The starting design was a 90-residue minibinder set against an XRE family transcriptional regulator from Chloroflexota. Its fourth strand paired with a target strand, while its first helix lay against a target helix. All structures and effects on binding described here came from a predictive model, and none from a laboratory experiment.

Target sequence: MKITAYVSGALTGGDEIELLKHFYERIAETCKSAGIDAYVPHLVSDPIGNPNMTPEEVYDLDRRQVLDSNLLVAYVGYPSLGVGQEIEIARENNIPVVMLMENDRRISRMARGNPAVVAEIHFTDQDDALHQLSHWLKEWKA

Starting binder sequence: MEIKVPLFKRESGVFFIVKWNDDVSEEVLKYYEKSEGAKLIATLTIEIKDESDKPDEVIDKVYDYLEENGLDGSKVSFIFLKPRDRRRLR

Predicted complex (target, then binder):
């Protein structure tokens, strides 16, 4: 059986979004190292990288990718309406969510209280986040 | 109610695990210990007056304990595990 993860994270905002996109790619690499294929939206549907995709096309593609996944790996440290929507799509479809956030970041209780959320990783830096995620994924998959 | 919170010492700092409404299993503890170069140094027992106490109060109490014992909170990380830690597509 092929196990897939959807990597969810803010794609619009200030300059720090480009650093976060690299983080999402590292998350995907961590999933792959644990034997889990990963979908990274900005590599497919990013408005800057794919300027000809309409909002409707982006929504339909990303929603489909969430529905086809077994796990949502959500970085929530940067607020995003899209991430919030993807978490709720996951909940409606019984897809578990693992959240990643900085250890000092306050995150919406509406998001954290979502029943699809099975774990919250509170990290000190990106290396710590990926280290914790790697261990969680291996235990979760087994 | 009481929540058991294992603490691990790593080169990078302290890591702890909060599992809500259950104990962290021995298998999970072994996973973190084997793979991380981490050493289990303590298991804290955190008392919660009733189930309406939020998980954040457990986390805050662990941070308070660590800071009272001279540990730098900025180098503390953790994972919070909820009761439904596995789900599968239908």
């Amino acid at each position: 059986m092929k196990i897939t993860a959807y990597v969810s994270g803010a794609l619009t905002g200030g300059d720090e979004i480009e650093l976060l996109k690299h983080f999402y790619e590292r998350i995907a690499e961590t999933c792959k190292s644990a034997g889990i294929d990963a979908y990274v939206p900005h590599l497919v549907s990013d408005p800057i990288g794919n300027p000809n995709m309409t909002p409707e096309e982006v929504y339909d593609l990303d929603r489909r990718q969430v529905l086809d996944s077994n796990l949502l790996v959500a970085y929530v440290g940067y607020p995003s309406l899209g991430v919030g929507q993807e978490i709720e799509i996951a909940r409606e479809n019984n897809i578990p969510v693992v959240m990643l956030m900085e250890n000092d970041r306050r995150i919406s209780r509406m998001a954290r209280g979502n029943p699809a959320v099975v774990a919250e990783i509170h990290f000190t830096d990106q290396d710590d986040a990926l280290h914790q995620l790697s261990h969680w994924l291996k235990e979760w998959k087994a | 109610m009481e929540i058991k919170v294992p603490l691990f010492k790593r080169e990078s700092g302290v890591f702890f695990i909060v599992k809500w409404n259950d104990d962290v299993s021995e298998e999970v503890l072994k996973y973190y210990e084997k793979s991380e170069g981490a050493k289990l140094i303590a298991t804290l027992t955190i008392e919660i007056k009733d189930e309406s106490d939020k998980p954040d109060e457990v986390i805050d109490k662990v941070y308070d304990y660590l800071e009272e014992n001279g540990l730098d909170g900025s180098k503390v990380s953790f994972i919070f595990l909820k009761p439904r830690d596995r789900r599968r597509l239908r």

Binder Phe78 and Phe80 made backbone hydrogen bonds with target His122 and Glu120, and binder Ile79, between them, rested on target Ala119, Ile121 and Trp136. The binder's first helix met target His131, His135, Lys138 and Glu139. Salt bridges joined binder Arg10, Asp56 and Lys82 to target Asp128, Arg112 and Glu120, respectively. Every edit was made in the binder, and each candidate was compared with the reference, the best design up to that point.

The first candidate carried Tyr31Arg, replacing a first-helix tyrosine that lay against target Lys138 and Glu139. According to the model, the edit probably lowered affinity greatly, and no reliable pose emerged. Arginine could in principle pair with the glutamate, but here that may not have repaid the loss of the ring.

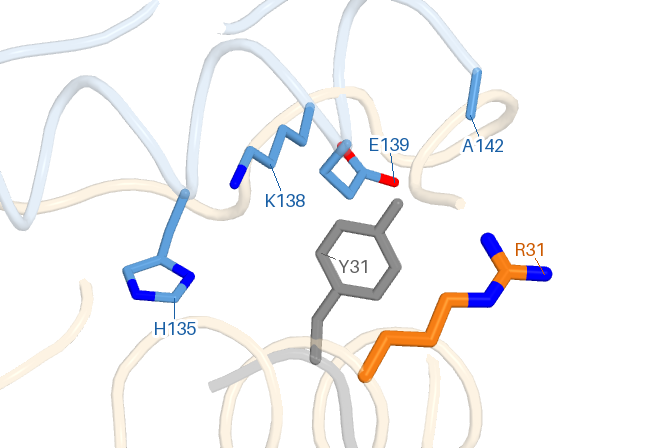
Tyr31Arg overlaid on the earlier pose near target Lys138 and Glu139, with the old side chain gray, the new one orange and target residues blue. Each close-up shows one of several predicted models, with close polar atoms joined by dashes; the text counts only contacts that most of the models share.

Val28Lys/Ser35Tyr changed the same helix, where the valine touched target Glu139 and the serine target His135. Predicted affinity fell steeply, and the binder could not be placed with confidence. Tyrosine may have crowded the histidine, or lysine may have packed poorly.

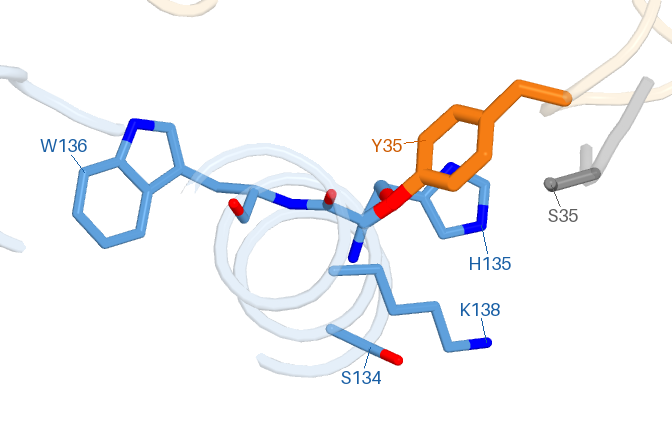
Ser35Tyr beside target His135 and Lys138.

Phe15Leu/Phe78Leu replaced a second-strand residue with no steady target contact and the ring resting on target His122. The variant was expected to lose much of its affinity, and its pose was uncertain. Leucine can form the same backbone bonds, so the loss of aromatic packing, against the target or within the binder, was a plausible cause.

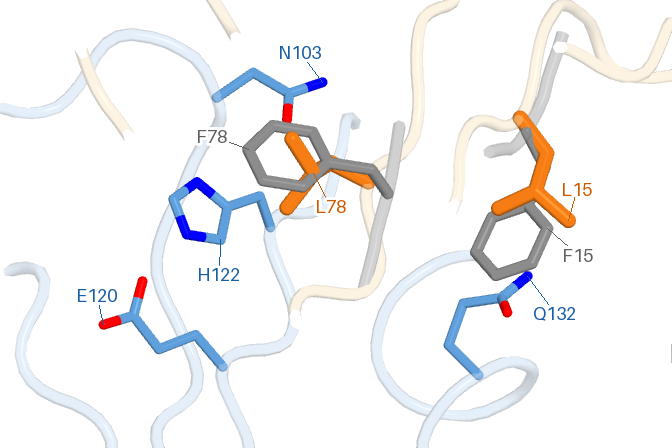
Phe15Leu/Phe78Leu with target His122 and Gln132.

In Tyr32Phe/Glu36Met, both original helix residues touched target His135, and the glutamate also hydrogen-bonded to target His131. Given these edits, the binder was predicted to bind far worse. Both removed polar groups, but without a dependable pose neither could be singled out.

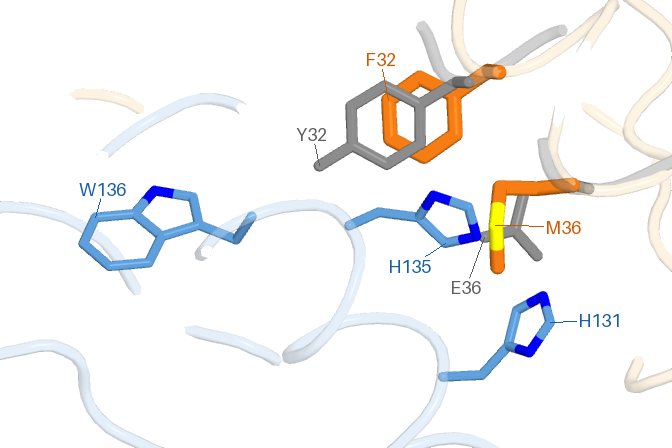
Tyr32Phe/Glu36Met overlaid on the earlier pose near target His131 and His135.

Asp85Asn neutralized a loop residue that only grazed target Val118. By the model's estimate, affinity was essentially unaltered, and the starting design remained the reference. The asparagine made no lasting contact, suggesting that this charge mattered little.

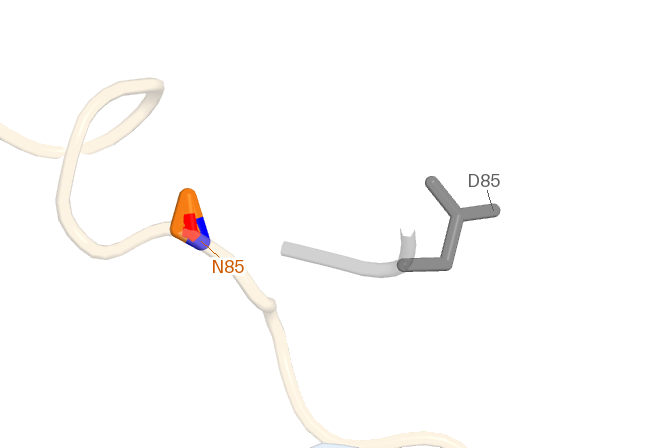
Asp85Asn, with the old binder overlaid on the new pose and no target residue close enough to draw.

Val28Leu/Tyr31Arg altered the helix residues that shared target Glu139, the tyrosine also touching target Lys138. Computed affinity rose greatly, and this candidate became the reference. Leu28 and Arg31 both packed against Glu139, and the arginine formed a salt bridge with it. The pose shifted, bringing binder Arg88 and Leu89 onto target Pro115 and letting Arg88 hydrogen-bond to the backbone of target Gly113. Since Tyr31Arg alone had fared badly, the longer leucine may have helped seat the helix where that salt bridge could form, although Val28Leu was never tested alone.

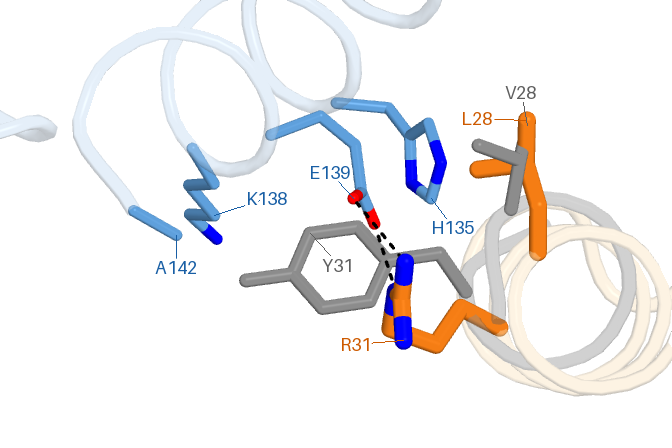
Val28Leu/Tyr31Arg near target Lys138 and Glu139.

Glu2Ile/Glu36Met combined a first-strand position lacking steady target contact with the helix glutamate bonded to target His131. This variant was predicted to suffer a large loss of affinity and had no trustworthy pose. The lost hydrogen bond or an effect of isoleucine on the fold could have been responsible.

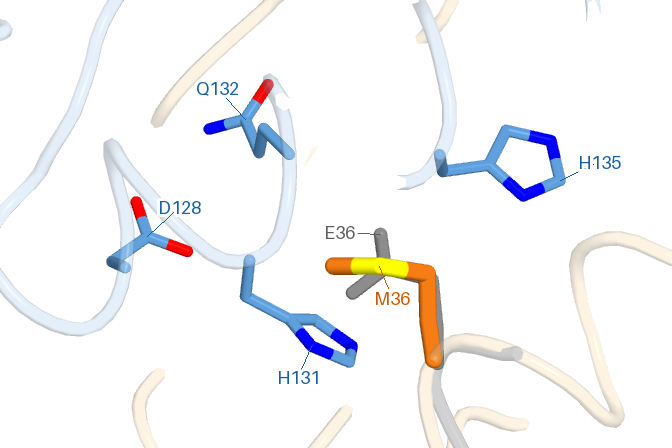
Glu36Met overlaid on the earlier pose near target His131 and Gln132.

Phe15Glu/Phe78Asp put acids in place of strand rings that now lay on target Gln132 and His122, respectively. With these edits, much weaker binding was expected, and the model settled on no convincing complex. Aromatic packing had again been removed, and aspartate is also poorly suited to strands.

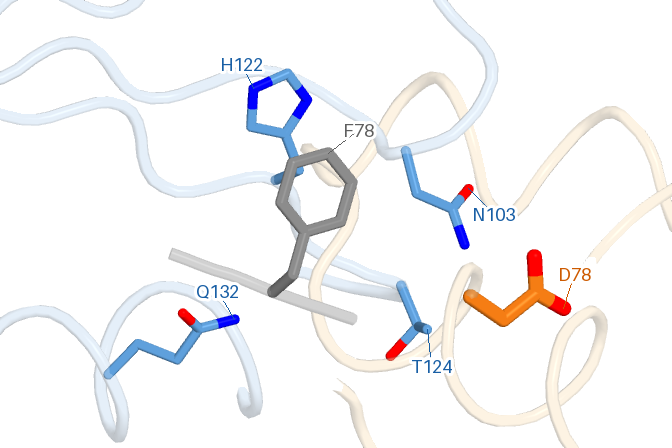
Phe78Asp overlaid on the earlier pose near target Asn103 and His122.

Tyr32Phe/Phe80Leu changed the helix residue on target His135 and the strand residue paired with target Glu120. The model indicated that affinity probably decreased. Both replacements kept those contacts, and the backbone of binder Ser74 gained a hydrogen bond to target Asn103, but binder Arg88 and Leu89 lost their hold around target Pro115. That release or the missing tyrosine hydroxyl might have been the cost.

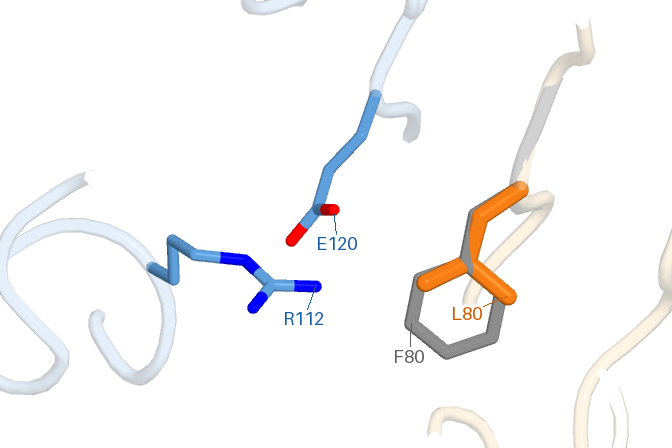
Phe80Leu beside target Arg112 and Glu120.

Asn21Gly/Phe80Leu joined the same edit opposite target Glu120 to one in a loop without steady target contact. Predicted affinity went up, and both edits entered the reference. Gly21 stayed clear of the target, Leu80 preserved the strand pairing, and the same contacts were gained and lost as in the preceding candidate. Those changes therefore could not explain the opposite outcomes. Glycine may have eased the loop, Tyr32Phe may have been harmful, or both.

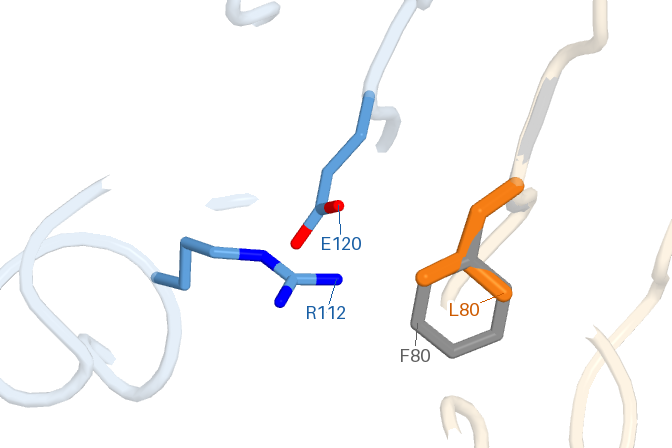
Phe80Leu with target Arg112 and Glu120.

Glu36Met was then made alone, removing the helix glutamate's contact and hydrogen bond with target His131. The variant was predicted to gain affinity and became the reference. Methionine packed against target Gln132 instead, where a flexible nonpolar chain apparently served better. The earlier losses involving this edit thus probably reflected its partner edits or the different backgrounds.

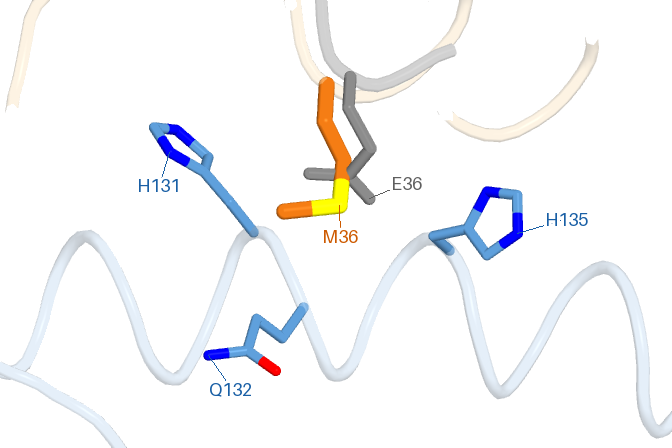
Glu36Met among target His131, Gln132 and His135.

Glu2Ile/Phe16His altered positions in the first and second strands, neither steadily touching the target. So edited, the binder was expected to bind far less well, and its placement was unreliable. Interface contacts offered no explanation, though the fold may have been disturbed.

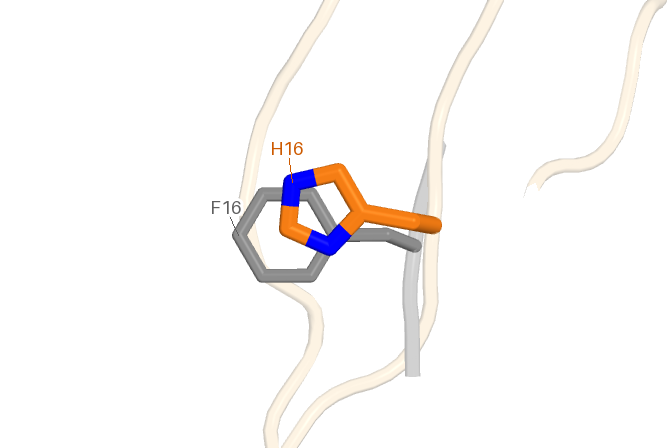
Phe16His overlaid on the earlier pose, with no target residue close enough to draw.

Ser77Pro/Phe78Glu changed the fourth strand, where the serine touched target Phe123 and hydrogen-bonded to target Asp128, and the phenylalanine paired with target His122. In the model, affinity probably dropped sharply, with no credible pose. Proline lacks both the hydroxyl and a backbone amide hydrogen, while glutamate removed the ring, so either could have undermined the pairing.

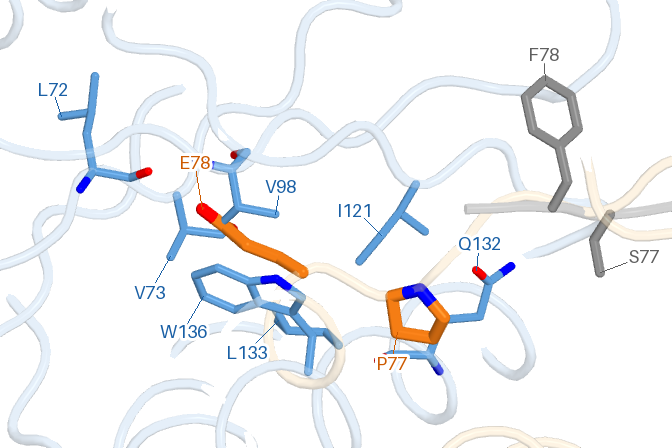
Ser77Pro/Phe78Glu overlaid on the earlier pose, with target Ile121, Gln132 and Trp136.

Pro55Phe replaced a second-helix residue with no persistent target contact. Computed affinity stayed about level, and the edit was not kept. The new ring found no steady partner either. Binder Gly73 lost a backbone hydrogen bond to target Asn103 and binder Arg84 left target Val118, suggesting that these peripheral contacts were dispensable.

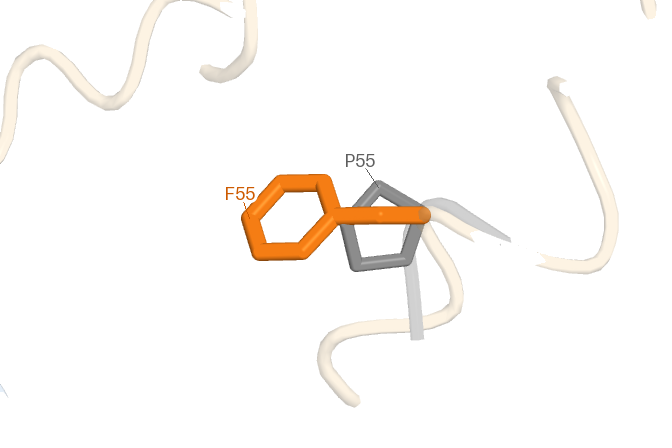
Pro55Phe, with no target residue close enough to draw.

Met36Arg/Lys75Trp replaced the helix methionine on target Gln132 and a loop lysine that brushed target Thr124. The variant was predicted to lose affinity heavily and lacked a well-defined pose. A positive charge near the target's histidines or a bulky ring just before the pairing strand may have fitted poorly.

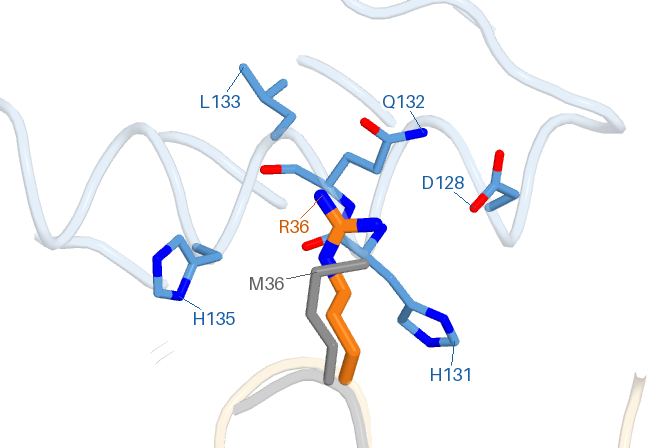
Met36Arg overlaid on the earlier pose near target His131, Gln132 and His135.

Tyr32Phe/Asp85Ala changed the helix tyrosine on target His135 and a loop aspartate by then without steady contact. With this pair, the binder was expected to bind worse. Phe32 still met His135, Ala85 skimmed target Val118, and binder Arg84 lost its contact there. Every candidate containing Tyr32Phe had fared worse, which suggested a role for the hydroxyl, although the edit was never isolated.

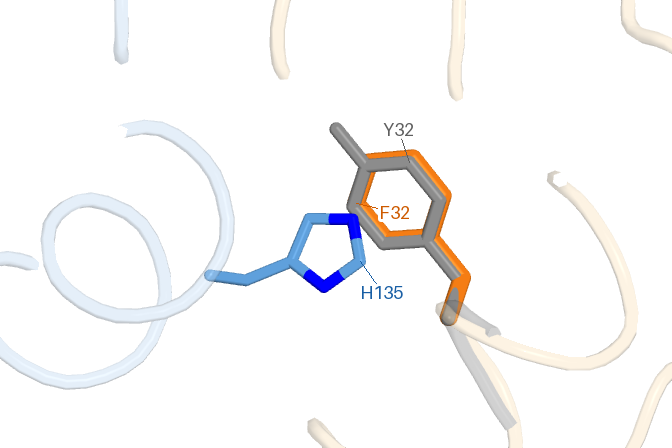
Tyr32Phe against target His135.

Trp20Gln/Leu81Thr replaced a loop tryptophan with no steady target contact and a fourth-strand leucine lightly touching target Val118, Ala119 and Trp136. The model pointed to a probable large decrease in affinity and gave no secure pose. Both edits reduced hydrophobic bulk, perhaps weakening the binder's own packing.

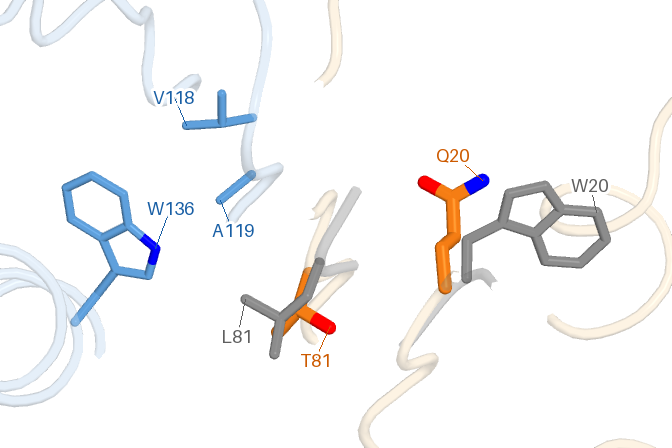
Trp20Gln/Leu81Thr overlaid on the earlier pose near target Val118, Ala119 and Trp136.

Ile79Lys altered the strand residue seated on target Ile121 and Trp136. Predicted affinity declined steeply. Lysine retained both contacts and reached target Gln132, hydrogen-bonding to its backbone, but the pose shifted and binder Gly73 lost its bond to target Asn103. The new hydrogen bond probably could not offset placing a charge in a hydrophobic patch.

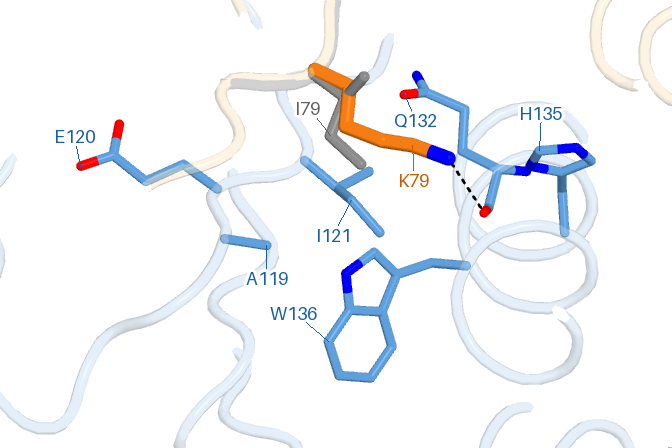
Ile79Lys among target Ile121, Gln132 and Trp136.

Phe15Asp/Ile79Asn replaced the strand ring on target Gln132 and the isoleucine on target Ile121 and Trp136. This variant was expected to lose much of its affinity, and no pose could be trusted. The result was consistent with a need for nonpolar side chains at these positions, though it did not separate them.

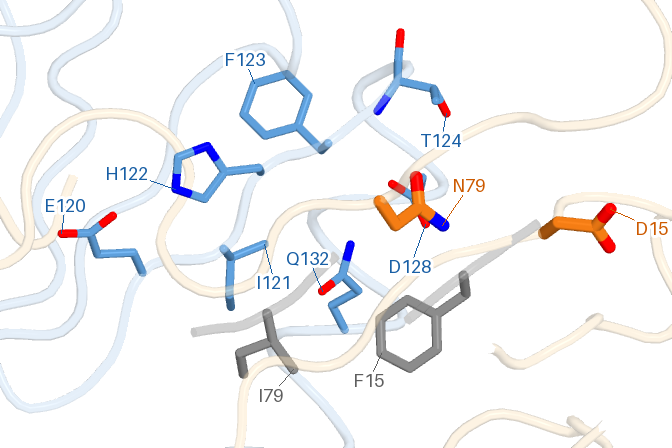
Phe15Asp/Ile79Asn overlaid on the earlier pose near target Ile121, Phe123 and Gln132.

The best design overall carried Asn21Gly/Val28Leu/Tyr31Arg/Glu36Met/Phe80Leu. It had a confidently modelled interface and was predicted to bind far better than the starting design.

Final binder sequence: MEIKVPLFKRESGVFFIVKWGDDVSEELLKRYEKSMGAKLIATLTIEIKDESDKPDEVIDKVYDYLEENGLDGSKVSFILLKPRDRRRLR

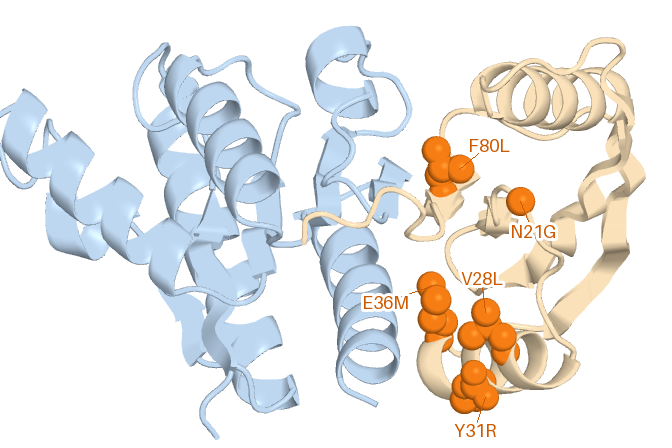
The final complex, with the target pale blue, the binder pale orange and side chains differing from the start as orange spheres.

The predictions favored a binder that paired a strand with target Glu120 and His122. Along that strand, they supported a small hydrogen-bonding side chain at binder position 77 for target Asp128, an aromatic ring at 78 and, most directly, a hydrophobic residue at 79 for target Ile121 and Trp136, while leucine sufficed at 80. On the helix, they favored binder Leu28 and Arg31 together at target Glu139, Tyr32 and a small residue at 35 against target His135, and Met36 beside Phe15 on target Gln132. The salt bridges from binder Arg10, Asp56 and Lys82 persisted but were never tested by an edit. The changes to avoid, on these predictions, were charged or polar residues at binder positions 15, 78 and 79, proline in the pairing strand, and Arg31 without Leu28. Replacing large hydrophobic residues outside the interface, such as binder Phe16 and Trp20, also appeared risky, although that evidence came only from paired edits.